Substitutions in a minibinder against a long-chain acyl-CoA synthetase

The target was a long-chain acyl-CoA synthetase from Eumetazoa, possibly a single domain of it.

Target sequence: MVHQVYVHGDSKKSCLIAVVVPELHPVEQWADKNGVQGDMESFCTNEKVKKTILDQMIAEGKKEQLKSFEQVKAITLIPEIFTVENGLLTPTLKFKRPALKIRFKQTFEDLYSTVPE

Starting binder sequence: GLSRQQRIELRRLKEAVKLQFYIISGGKISPEKVKKFDELYEAYESSPSGDLDLDEVYDELEDIFLN

Modelled complex:
Amino acid sequence: MVHQVYVHGDSKKSCLIAVVVPELHPVEQWADKNGVQGDMESFCTNEKVKKTILDQMIAEGKKEQLKSFEQVKAITLIPEIFTVENGLLTPTLKFKRPALKIRFKQTFEDLYSTVPE
Amino acid sequence: GLSRQQRIELRRLKEAVKLQFYIISGGKISPEKVKKFDELYEAYESSPSGDLDLDEVYDELEDIFLN
């Protein structure tokens, strides 16, 4: 259910957080099964969609035997993909970390405010 | 060498990048790339100079999984 993900870790915090672009088709399949209607924008604000994705991301980390402090504790879903055109990827499709830090500065602060210290 | 705070920052960055690629790959990353990743991390951690540019480190660590 994850199309793109940027995992962020603050050295002053005990956990990781992430910005996630959901994969539309799998989310639509989940939504049909759960009686949820909407589009990508509405799915990104749906708390059940967010919890399902977070649970899948945690399960993936556990499959690789990552410790609990190496897991993502909170996520934000966004409908806009990371691209070269919007300045978040290089032409070689690598994340531009300085640009991501600026774009998501408030998002990271908000996410960390939701997690126990 | 690196300060205690720099070591914490570097470790957090390494954890974030590794998890990010495990999530996107569904856990299917070659052991060779994992070994290169860990070796590059260790080289940064043991650097004698104490200079650390986390954005540059991120870029180099990301390259291992993309190439």

All structures and effects on binding described here are a model's predictions, not measurements.

The first candidate carried Ile24Met, in the binder's first helix, and its predicted association with the target was favored over that of the starting design. Isoleucine had only grazed the target's Val2, His3 and Gln4, whereas methionine packed against Gln4, Val5 and Phe95. The longer, unbranched side chain probably reached a hydrophobic patch that isoleucine could not. This candidate became the current lead.

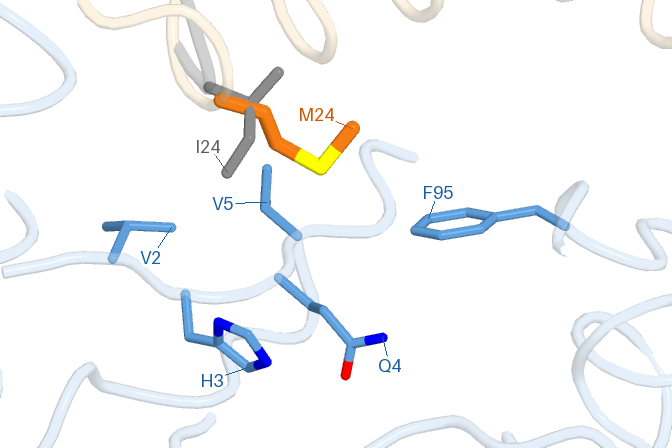
Ile24Met near the target's Gln4, Val5 and Phe95, with the old side chain in gray, the new one in orange and target residues in blue. In every panel, a dashed line is a polar contact in that particular model; some don't hold up in repeat predictions, and the text doesn't count them.

Judged against the current lead, Phe37Leu in the second helix conferred essentially no change in predicted binding. Neither side chain made lasting contact with the target, which may explain the tolerance. The binder's Met24 lost its packing on the target's Gln4, and its Asp63 lost packing on the target's Lys94, at no evident cost. The substitution was not kept.

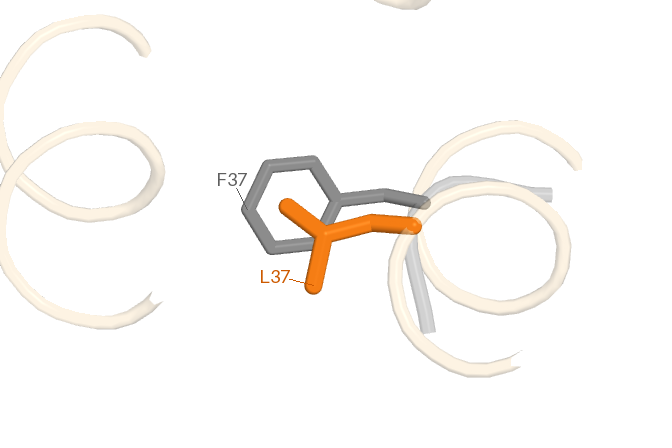
Phe37Leu, with no target residue close enough to be drawn.

With Tyr22Lys in the first helix, the target was predicted to be engaged worse than by the current lead. Tyrosine had rested against the target's Glu64, while lysine packed and formed salt bridges with both Glu60 and Glu64. However, contacts shifted along the helix: the binder's Gln5 and Ile8 left the target's Ser11, its Leu13 left the target's Arg97, and others formed nearby. That rearrangement may have outweighed the charge pairing, and Tyr22 stayed.

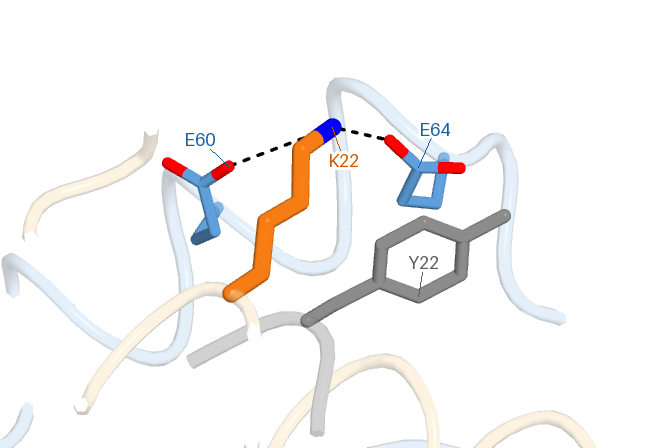
Tyr22Lys beside the target's Glu60 and Glu64.

Carrying Tyr22His, the binder was about unchanged from the current lead in predicted binding. Histidine packed against and hydrogen-bonded to the target's Glu60 and Glu64, without disturbing other contacts. Exposed polar groups are already well satisfied by water, so the new bonds may have offered little net gain. Tyrosine was again retained.

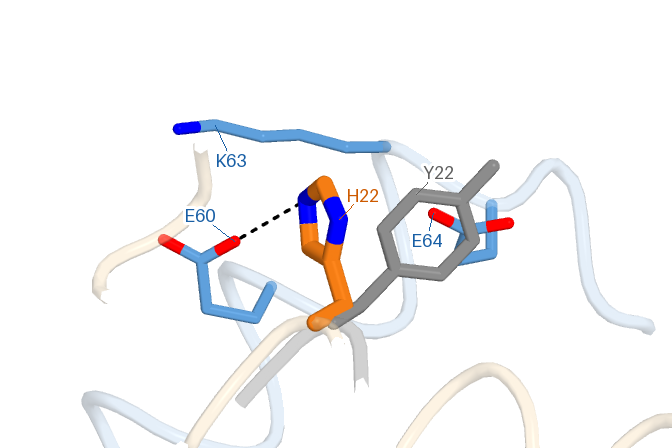
Tyr22His with the target's Glu60, Lys63 and Glu64.

The next candidate introduced Glu15Ala in the first helix, and relative to the current lead, predicted binding deteriorated. Glutamate had packed on the target's Phe69 and Glu70, despite sharing the latter's charge. Alanine removed that apparent repulsion and packed on Leu66 and Glu70. Elsewhere, new contacts appeared, but the same links to the target's Ser11 and Arg97 were lost as with Tyr22Lys. Glu15, which was kept, perhaps helped to seat the helix.

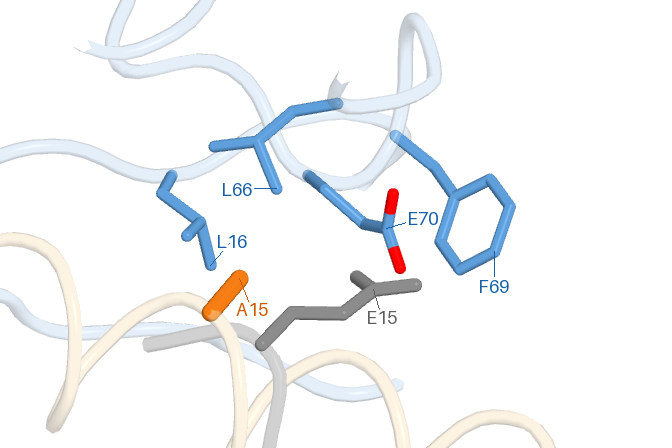
Glu15Ala among the target's Leu16, Leu66, Phe69 and Glu70.

For the binder carrying Glu62Asp, in the third helix, the modelled association was disfavored relative to the current lead. Glutamate had packed against the target's Lys94 and Phe95 and hydrogen-bonded to the Phe95 backbone. Aspartate, one methylene shorter, preserved the bond but not the packing, and the binder's Met24 also slipped off the target's Gln4. Side-chain length seemed to matter here, and the substitution was dropped.

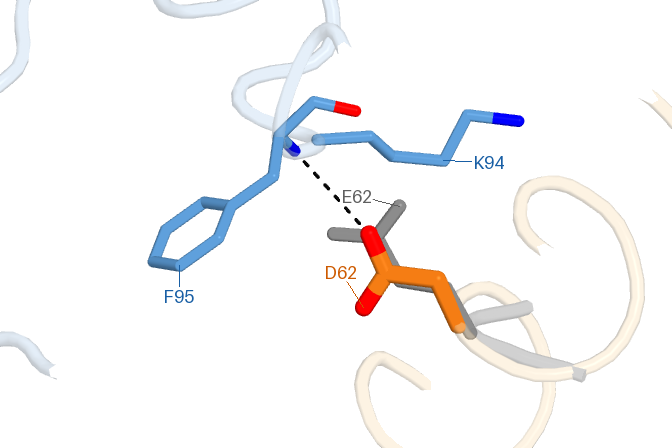
Glu62Asp next to the target's Lys94 and Phe95.

Compared with the current lead, Met24Val conferred diminished predicted binding. Methionine's packing on the target's Gln4, Val5 and Phe95 gave way to a marginal contact with Val5. Valine, like the original isoleucine, branches close to the backbone and has limited reach, so hydrophobicity alone was apparently not enough. Met24 remained.

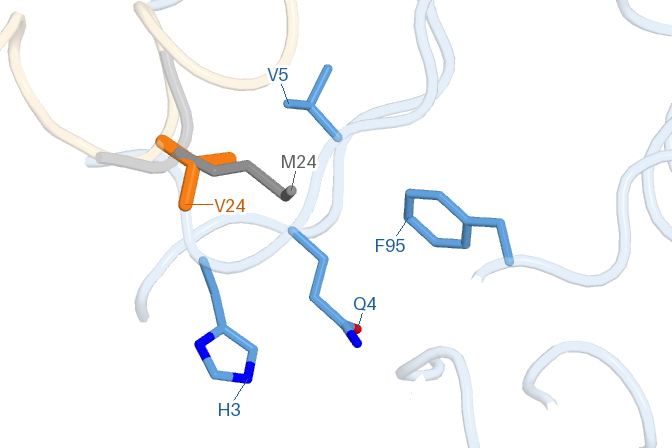
Met24Val near the target's His3, Gln4, Val5 and Phe95.

With Asp59Gln in the third helix, the target was expected to be engaged about as well as by the current lead. Aspartate had formed a salt bridge with the target's Lys94, and glutamine made no persistent contact. The bridge may have been dispensable because the binder's Asp63 still paired with the same lysine. With nothing gained, Asp59 stayed.

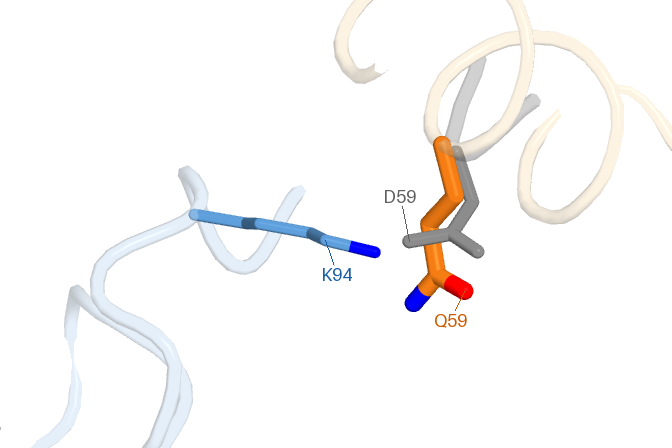
Asp59Gln beside the target's Lys94.

Carrying Asp55Gln, also in the third helix, the binder was greatly impaired in predicted binding relative to the current lead. Aspartate had formed salt bridges with the target's Arg97 and Lys101 and packed on Pro98. Glutamine managed only a hydrogen bond to the Arg97 backbone. In addition, the binder's Met24 and Leu66 lost their packing on the target's Phe95 and Lys94, respectively. A short, negative side chain at this basic patch probably anchored the wider interface, so the same chemical change mattered far more here than at position 59. Asp55 was retained.

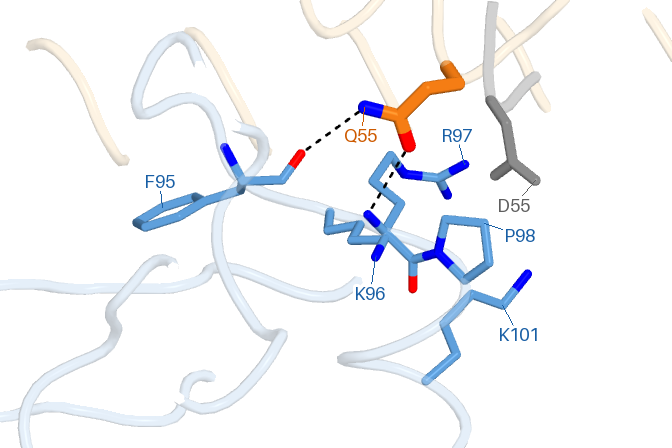
Asp55Gln with the target's Phe95, Lys96, Arg97, Pro98 and Lys101.

Another candidate placed Leu54Val in the third helix, and against the current lead, computed binding declined. Both side chains only brushed the target's Arg97, so direct contact did not explain the result. Yet the binder's Leu13, Asp55 and Glu62 lost their respective contacts with the target's Arg97, Lys101 and Phe95. Valine is smaller and less suited to helices than leucine, and may have supported these residues less well. Leu54 stayed.

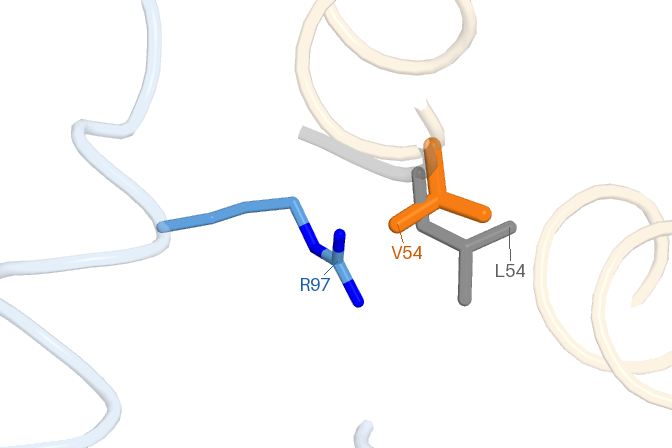
Leu54Val near the target's Arg97.

For the binder carrying Glu62Gln, the predicted association was favored over that of the current lead. Glutamine preserved both the packing on the target's Lys94 and Phe95 and the hydrogen bond to the Phe95 backbone. The binder's Gln20 gained a hydrogen bond to the target's Val5 backbone, although it lost packing on Phe95 and Met24 lost the target's Gln4. A neutral amide of glutamate's length may be cheaper to shield from water, and it can donate hydrogen bonds as well as accept them. This candidate, with Met24 and Gln62, became the current lead.

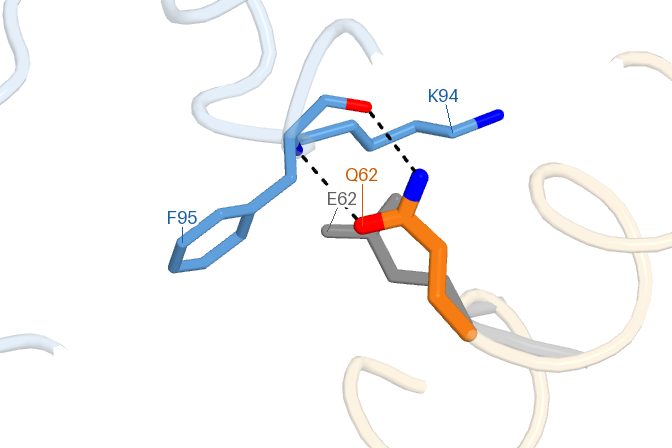
Glu62Gln against the target's Lys94 and Phe95.

Judged against the current lead, Arg7Lys in the first helix made no appreciable difference to predicted binding. The charge was conserved, and neither residue held a stable contact with the target. A salt bridge appeared between the binder's Arg12 and the target's Glu70 without evident benefit, and the substitution was not adopted.

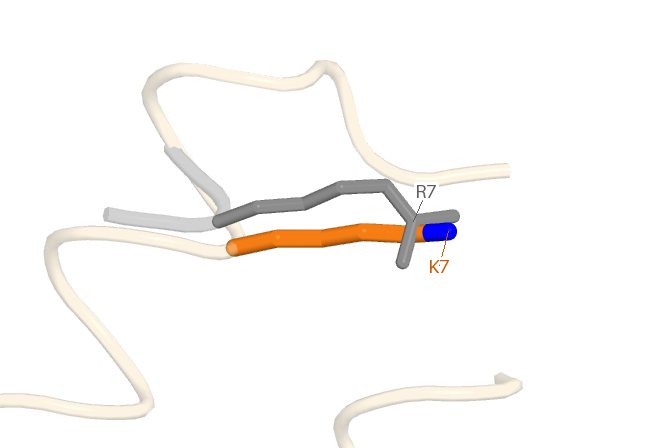
Arg7Lys, with no target residue near enough to be shown.

With Tyr22Arg in place, the target was engaged in the model about as well as by the current lead. Arginine kept the packing on the target's Glu64 and added a salt bridge to it, while the binder's Leu19 shifted from the target's Leu66 to Glu60. Lysine, histidine and arginine had all added polar contacts here without a predicted gain, suggesting that these target glutamates offered little reward for pairing. Tyr22 was kept.

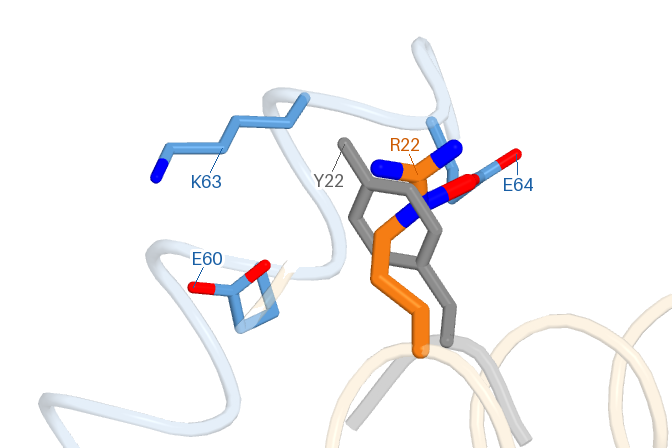
Tyr22Arg with the target's Glu60, Lys63 and Glu64.

Carrying Leu13Met in the first helix, the binder was impaired in expected binding relative to the current lead. Leucine had packed against the target's Arg97, which methionine scarcely reached. Other contacts along the helix rearranged, and the binder's Gln20 lost its hydrogen bond to the target's Val5 backbone. Leucine's compact, branched shape probably made a firmer rest for the arginine side chain, and it was retained.

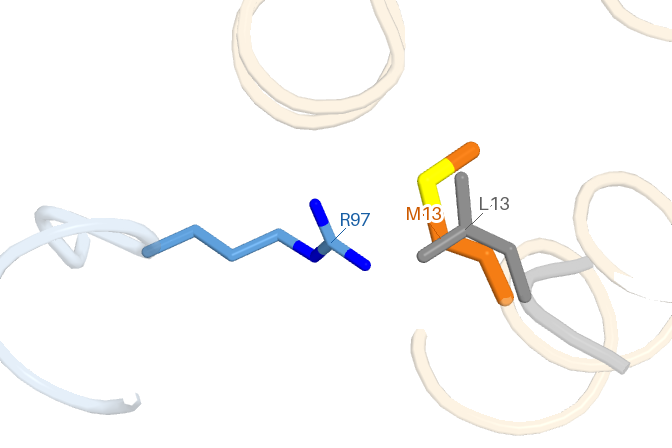
Leu13Met beside the target's Arg97.

A further candidate carried Gln62Leu, and relative to the current lead, predicted binding deteriorated. Leucine still packed on the target's Lys94 and Phe95 but could not hydrogen-bond to the Phe95 backbone. The binder's Gln20 also traded packing on the target's Tyr6 for Phe95. Aspartate had kept the bond without the packing and leucine did the reverse, so the position appeared to need both. Gln62 stayed.

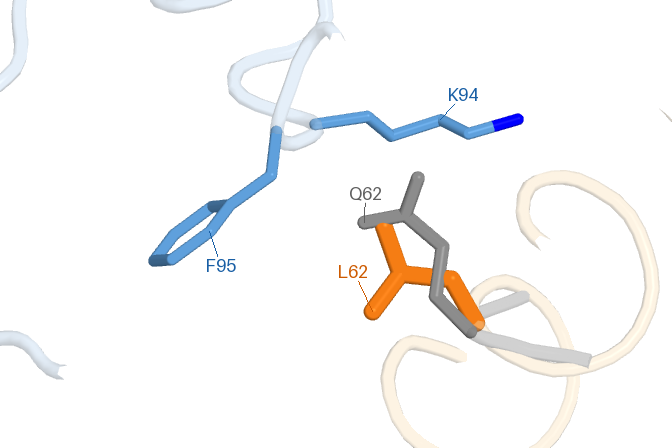
Gln62Leu next to the target's Lys94 and Phe95.

For the binder carrying Glu9Thr in the first helix, the computed association was disfavored relative to the current lead. Glutamate had packed on the target's Ser11, whereas the shorter threonine made only glancing contact. The binder's Arg12 also lost packing on the target's Gly9, although Met24 regained the target's Gln4. Reduced reach and threonine's lower helix propensity may have loosened the hold on this target loop. Glu9 was retained.

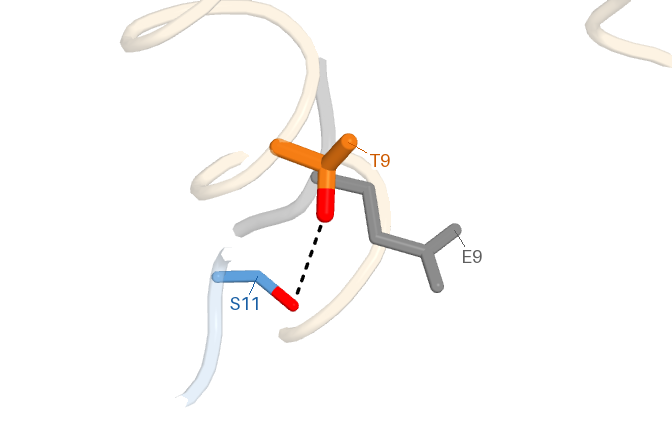
Glu9Thr near the target's Ser11.

The best design overall carried Ile24Met and Glu62Gln. It was predicted to bind far better than the starting design, with a confidently modelled interface.

Final binder sequence: GLSRQQRIELRRLKEAVKLQFYIMSGGKISPEKVKKFDELYEAYESSPSGDLDLDEVYDELQDIFLN

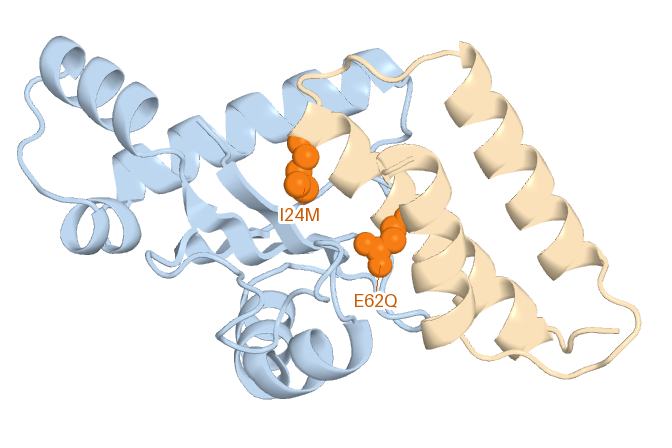
The final complex, with the target in pale blue, the binder in pale orange and the side chains at substituted positions 24 and 62 as orange spheres.

For this target, the predictions favor a binder whose first and third helices carry the interface. They call most strongly for a negative side chain at binder position 55, facing the target's Arg97 and Lys101. Position 24 is best served by a long, flexible hydrophobic residue that reaches the target's Val5 and Phe95. Position 62 favors glutamine, which combines packing on the target's Lys94 and Phe95 with a backbone hydrogen bond. The binder's Leu13, Leu54, Glu9 and Glu15 are also worth preserving, as each was preferred to its tested replacement.

Other binder residues contributed modelled contacts but were never varied. Gln20 hydrogen-bonded to the backbone of the target's Val5 and Val7, Ala16, Leu19, Ile23 and Tyr58 supplied hydrophobic packing, and Asp63 paired with the target's Lys94. Binder positions 7, 37 and 59 tolerated the substitutions tried, and position 22 accepted histidine or arginine but not lysine.

The predictions argue against neutralizing the binder's Asp55, shortening the side chains at positions 9, 15, 24, 54 or 62, and making position 62 purely hydrophobic. They also caution against assuming that an added salt bridge or a removed repulsion will help, since either can come with a rearranged interface.